Designing a minibinder for arsenate reductase

The target is arsenate reductase from Flavobacteriales, possibly a single domain of it: MVNTVFYIKTCDTSRKIIKDFGLIHGFNLREVKSKQITEGELEELAQMAGSFEALFSRRSRAFTQKNLKGQKLTESQLKALILEEYTFLKRPVVVHNNQIFIGSSSKEKEKLSAALKA

The starting binder is: QPPPLLERTIAFDPQEEIYAYVLALRLREEGYPIEVELEPNPDSADPNDLELILRIRIFAADRAAAERVEDAIDDLAADDDGAVEYLGRLQ

The predicted pose of the binder on its target:
Amino acid sequence: MVNTVFYIKTCDTSRKIIKDFGLIHGFNLREVKSKQITEGELEELAQMAGSFEALFSRRSRAFTQKNLKGQKLTESQLKALILEEYTFLKRPVVVHNNQIFIGSSSKEKEKLSAALKA
Amino acid sequence: QPPPLLERTIAFDPQEEIYAYVLALRLREEGYPIEVELEPNPDSADPNDLELILRIRIFAADRAAAERVEDAIDDLAADDDGAVEYLGRLQ
């Protein structure tokens, strides 16, 4: 996968990371609200992350509407949910030289910063 | 009263609206030297699906202290699992 940022344009935290780390340069900016993530894209991300669970967000209206609270979801189910609804994908997801960085915690931002400086 | 040293603005996707309220509540509990306001995004294109803006004014002794508070705010905003758990306790 080429260097890519998966994000949504209505997520301020994702846009701030793109701006602060200069990711407009040298990265494919992949907006997933306007164009849903493909199965191929998601499979590559899961291989880098180690699981679909690592990519899965419970922070959405869709999670409540589907009554998923308290359910143990299989990897296959998590994959299907992310392909169905953009809010189930954690954001941002940054791919840099086949390394994956997920979310916006200060720890994750430090790892990304170090990787970009190398 | 001194002016804020930093202002942090966070916009929330309409599908995540409730989590703007959750973050505001969690921030008020932490005891940071901040003022927090929730308001509709005036630039929202869809009046039936309004974005919310959380506006955070940071009052600190100096710039370095204000930046540490901003980092803590960003870490709390990034804590998706904690936000979901917090909302569950309110129900």

Every structure and outcome here is a computer prediction, untested by experiment.

1. What happens with E17W/E51L, in the binder's first helix and a loop? The prediction is about level with the starting design, which is kept. Binder E17 had no steady contact, while E51 rested against target T10. The variant cannot be placed reliably on the target, so what the two hydrophobic side chains do is unknown.

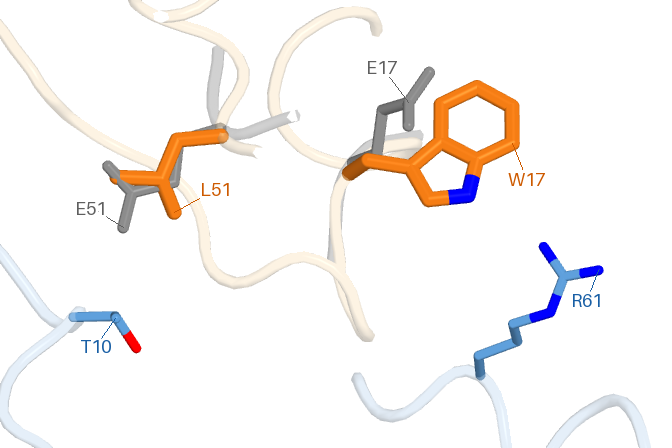
E17W/E51L near target T10 and R61, with old side chains in gray, new ones in orange and target residues in blue. Here and below, any dashes link polar atoms that lie close in one sampled model; the text goes by what most predictions agree on, which may be fewer bonds.

2. How does D80Y, in the binder's third helix, fare? It comes out behind in the prediction and is dropped. The aspartate lay against target R59 and formed a salt bridge with it. The variant's pose is uncertain, but trading that negative charge for a bulky neutral ring is a plausible cause.

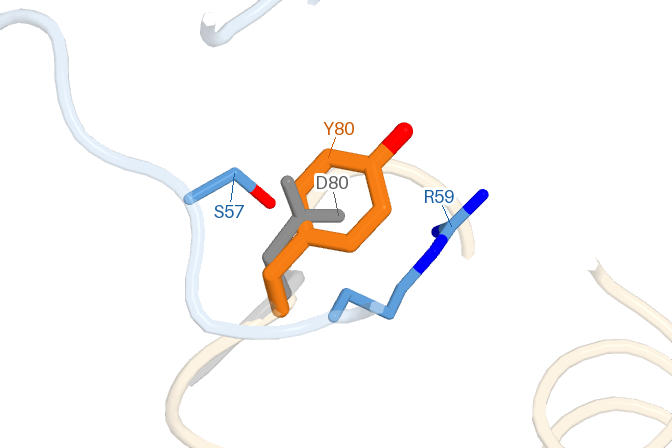
D80Y laid onto the earlier design's pose, with target S57 and R59.

3. What does A11G do in the binder's first strand? Computed binding goes up, making this the best design so far. The alanine grazed target T10 and D12; the glycine grazes these and C11. Elsewhere, binder E17 gains a salt bridge with target R61. Losing the methyl group may let the backbone settle differently, though the local contacts change little.

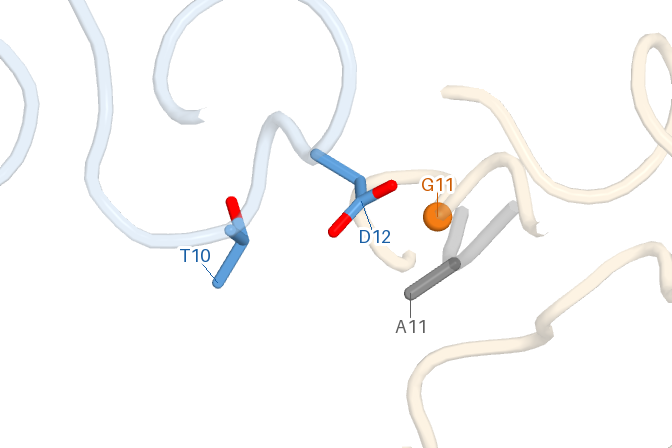
A11G with target T10 and D12.

4. Does E16D, in the loop after that strand, make a difference? Computed binding goes down, and the glutamate stays. It formed salt bridges with target R59 and R91. Aspartate has the same charge but is one carbon shorter, so it may reach them less easily in this particular design. No dependable pose is available to check that.

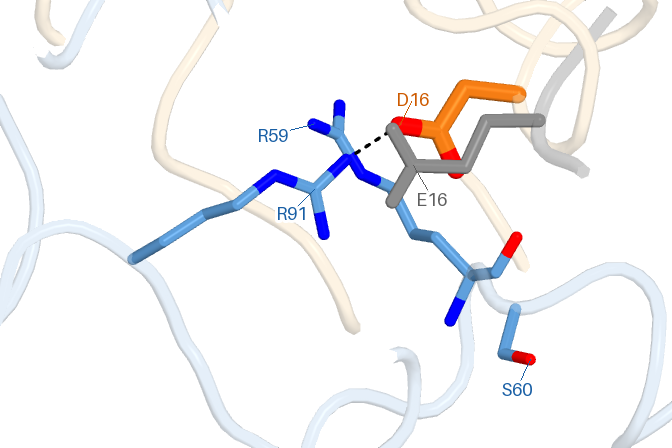
E16D with target R59, S60 and R91.

5. What about P14V/D75P, in the same loop and the second helix? The pair falls behind in the prediction and is discarded. The backbone of binder P14 hydrogen-bonded to target R61, and binder D75 to both the side chain and backbone of target S106. Valine loosens a loop that proline restrained, while proline can disrupt a helix and lacks aspartate's carboxylate. Either could be responsible, and the new pose is unclear.

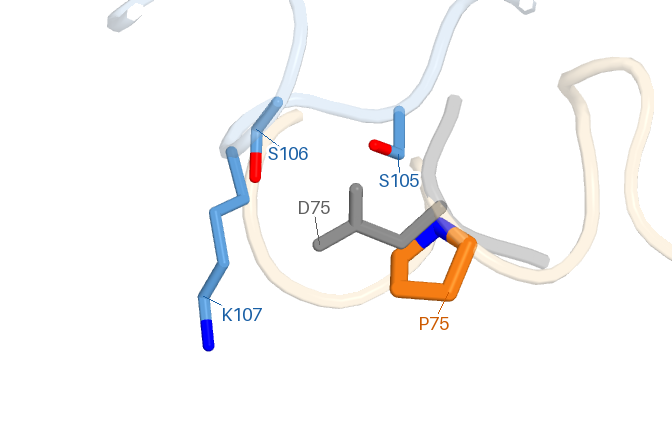
D75P laid onto the earlier design's pose, with target S105, S106 and K107.

6. Where does T9H/Q15E, in the first strand and the following loop, leave the design? Computed binding is about the same, so neither change is kept. Binder position 9 only brushes target D12 either way. E15 retains the glutamine's backbone hydrogen bond with target R61 and its packing against R61 and T87, and adds a salt bridge with R61. An extra charge pair evidently need not bring a net gain.

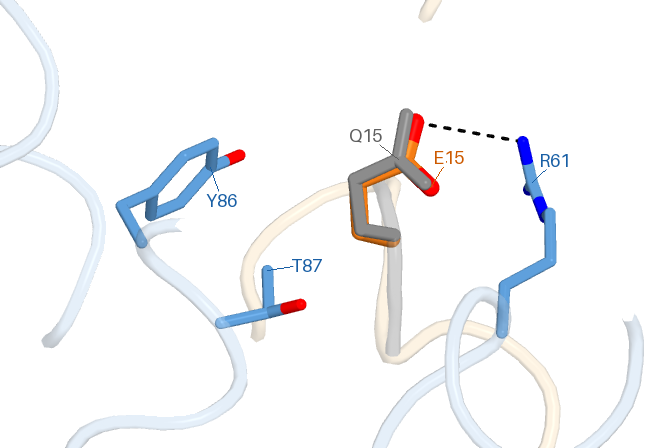
Q15E with target R61, Y86 and T87.

7. And D43E, in another binder loop? The prediction hardly moves, and the aspartate remains. Neither side chain makes lasting contact with the target, which probably explains the indifference.

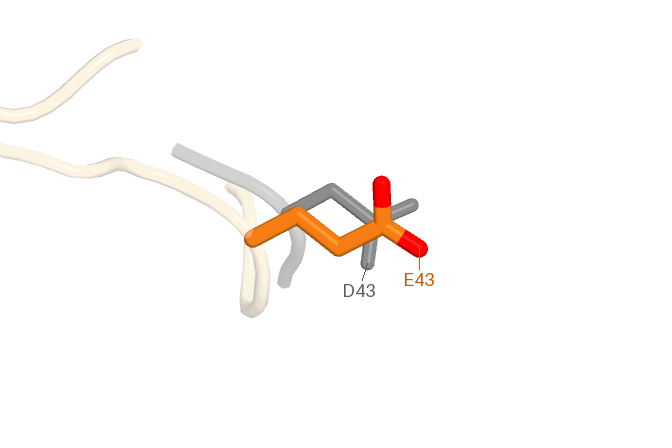
D43E, with no target residue close enough to be drawn.

8. What follows from E51M/D81R, in a loop and the third helix? The variant ties with the best design so far in the prediction and is set aside. Binder position 51 leaves target T10, which binder D13 now packs against, and position 81 gives up its salt bridge with target R58. Binder P14 and E17 also lose their bonds to target R61. The contacts do not explain why these losses cost so little.

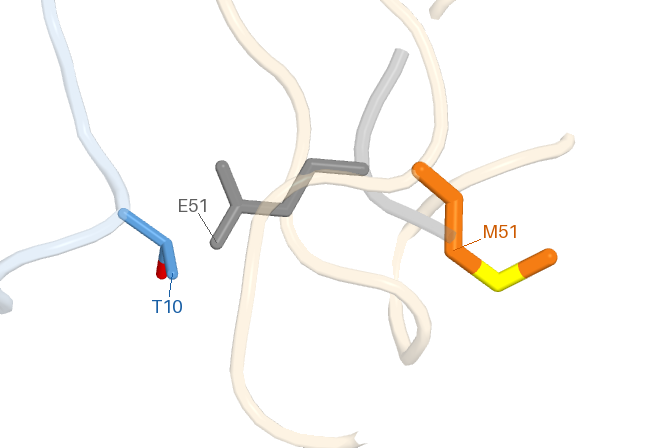
E51M with target T10.

9. Does L87Y, in the binder's third helix, matter? Computed binding is essentially unchanged, so the leucine stays. It had no steady contact, and the tyrosine merely skims target T64, apparently too lightly to count.

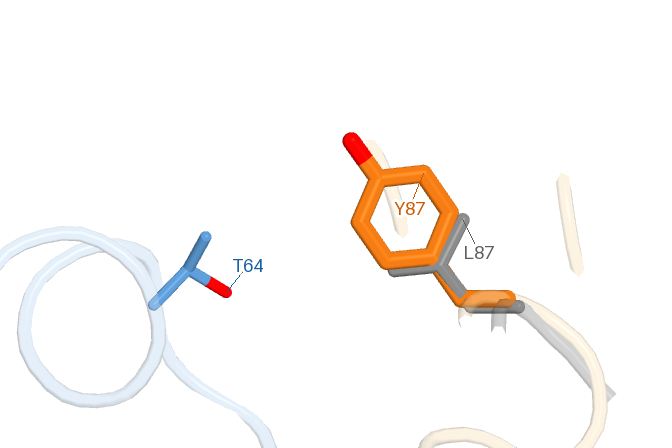
L87Y with target T64.

10. How does the design respond to R8E/D71Y, in the first strand and second helix? It comes out behind in the prediction, and both changes are dropped. Binder R8 formed a salt bridge with target D12 and packed against K16, whereas binder D71 scarcely met target S106. A glutamate facing D12 could be repelled, but with two changes and an unreliable pose the cause remains open.

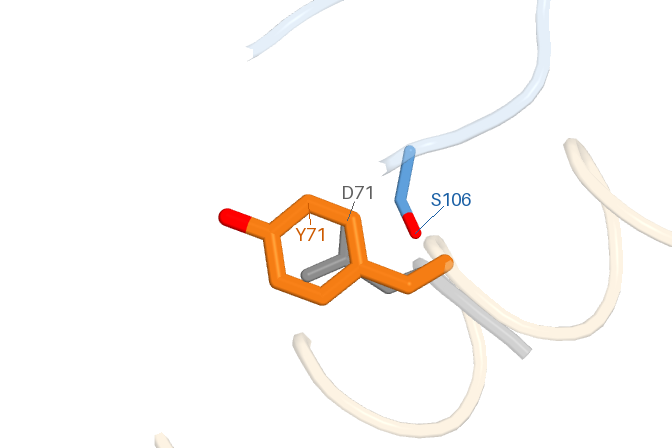
D71Y laid onto the earlier design's pose, with target S106.

11. What does R8K do on its own? The prediction stays about level, and the arginine is retained. The lysine gives up the contacts with target D12 and K16 and lies near the like-charged target K109; binder E17 also loses its salt bridge with target R61. The arginine's particular contacts therefore seem dispensable, at least while the position stays positive.

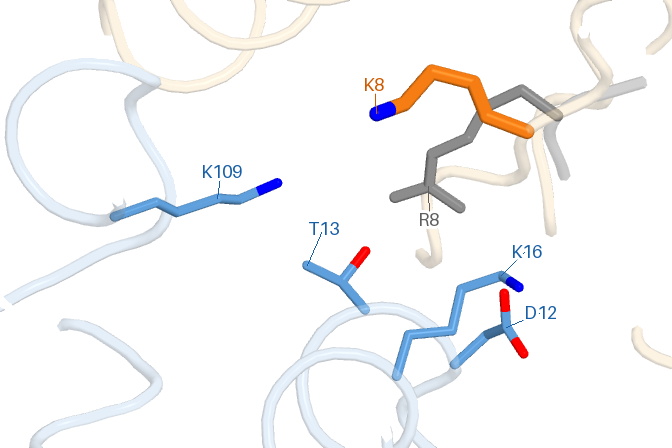
R8K with target D12, T13, K16 and K109.

12. What comes of E17D/A83Y, in the first and third helices? Computed binding goes up sharply, and both changes enter the best design so far. Binder D17 keeps the salt bridge with target R61. Where the alanine grazed only target R59, Y83 lightly touches R58, R59 and T64. Binder G11 gains a backbone-to-backbone hydrogen bond with target D12, and binder I18 packs against target R61 and T64, although binder D80 stops packing on R59. The binder seems to reseat itself, but this step cannot divide the credit between the changes.

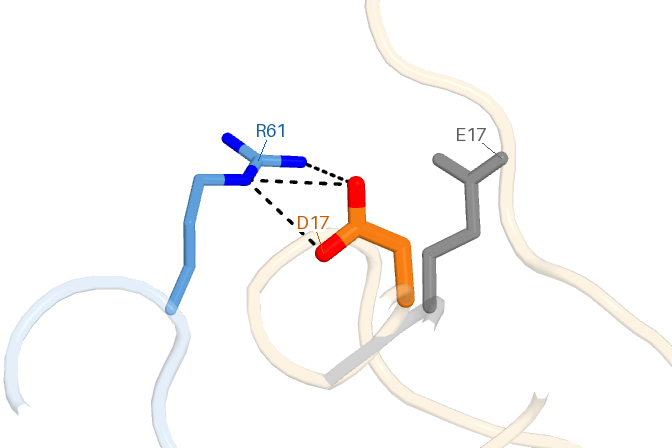
E17D with target R61.

13. What is the effect of D80E in the third helix? It comes out ahead in the prediction and is carried forward. The glutamate preserves the salt bridge with target R59, packs against S57 and R59, and hydrogen-bonds to S57 and the backbone of R58. Binder E16 now packs against R59 too. Taken with D80Y, this suggests that the site favors a carboxylate, with the extra carbon letting it reach more of the target loop.

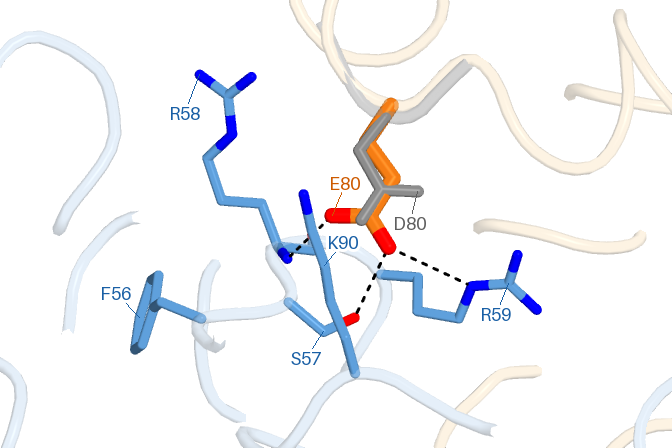
D80E with target F56, S57, R58, R59 and K90.

14. How does Y83L, in the same helix, compare? Computed binding goes down steeply, so the tyrosine stays. Leucine brushes only target R59, losing the light contacts with R58 and T64. Binder E16 no longer packs against R59, and binder E80 loses its salt bridge with it. This single change shows that Y83 matters in the model, perhaps because its broad ring helps hold R59 where the binder's acidic residues can engage it.

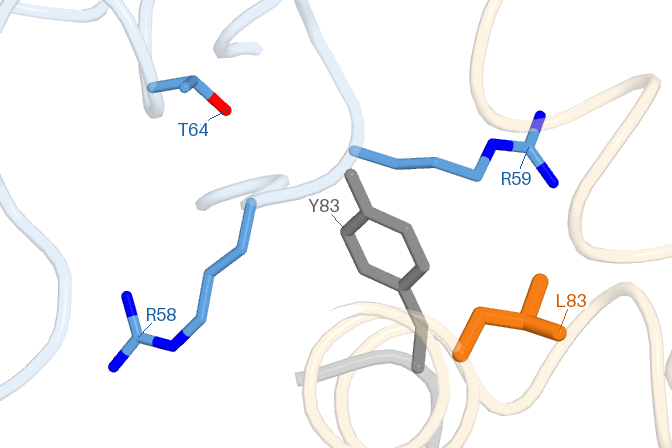
Y83L with target R58, R59 and T64.

15. What happens with Q15K/E16D, side by side in the loop after the first strand? The pair comes out ahead in the prediction and becomes the best design so far. Binder K15 keeps the backbone hydrogen bond with target R61 and the packing on T87, adding packing on E85 and Y86 and a salt bridge with E85. Binder D16 bridges both target R59 and R91, where the glutamate by now bridged only R91. Binder Y83 packs against R59, while binder A77 loses its backbone hydrogen bond to it. E16D alone fell behind in step 4, so its effect may depend on the lysine or on the changes adopted since.

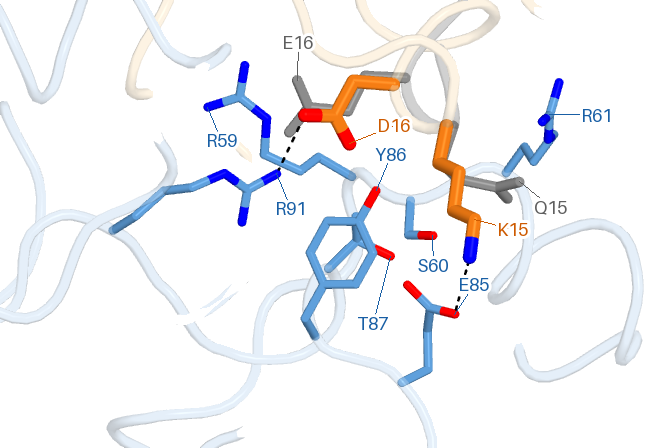
Q15K/E16D with target R59, S60, R61, E85, Y86, T87 and R91.

16. What does E51R/D75E do, in a loop and the second helix? It lands far behind in the prediction and is not kept. Binder E51 rested on target T10, and binder D75 packed against and hydrogen-bonded to target S106. Arginine adds positive charge near a largely basic surface, and glutamate may be too long for the serine site. No trustworthy pose emerges, and neither change can be blamed alone.

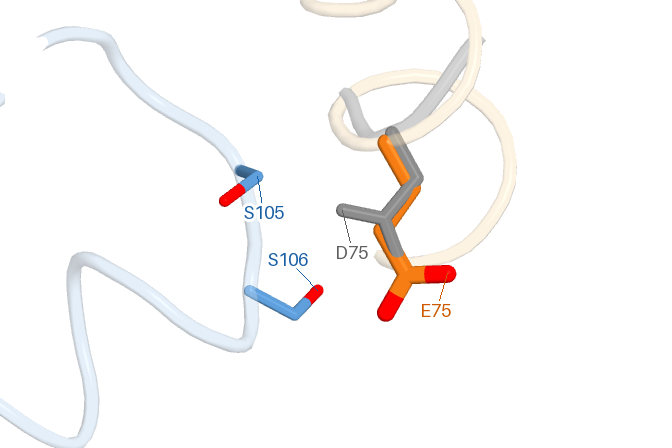
D75E laid onto the earlier design's pose, with target S105 and S106.

The best design overall comes from step 15 and carries A11G/Q15K/E16D/E17D/D80E/A83Y. Its interface is modelled with confidence, and its computed binding is far above that of the start: QPPPLLERTIGFDPKDDIYAYVLALRLREEGYPIEVELEPNPDSADPNDLELILRIRIFAADRAAAERVEDAIDDLAADEDGYVEYLGRLQ

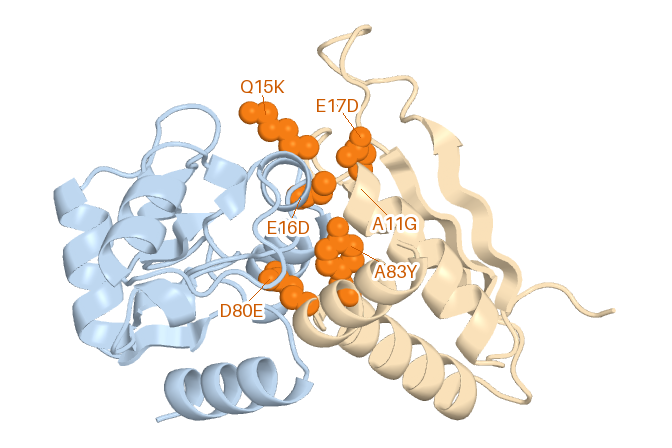
The final complex, with the target in pale blue, the binder in pale orange and side chains that differ from the start as orange spheres.

The predictions favor a binder that meets the target's arginine-rich loop with carboxylates and supports them with packing. Binder D16 pairs with target R59 and R91, binder D17 and D49 with R61, and binder D81 with R58, though that last pair can be lost at little apparent cost. Binder position 80 does best with a glutamate, hydrogen-bonded to target S57 and the R58 backbone. Tyrosine is strongly preferred to leucine at binder position 83, where it joins Y19 against target R59, while binder I18 packs on R61.

Around this center, the predictions favor glycine at binder position 11, whose backbone bonds to target D12, and lysine at 15, facing target E85 and tested only together with D16. Acidic residues hold the flanks: binder D13 meets target T10, K33 and Y86, binder D74 meets K109, and binder D75 meets S106.

The predictions argue against tyrosine at binder position 80 and against shortening position 16 without supporting changes. Reversing the charge at binder position 8 or 51, or replacing P14 or D75, also calls for caution, although each fell behind only as part of a pair. The changes tried at binder positions 43 and 87, which have little or no contact with the target, offer no predicted gain.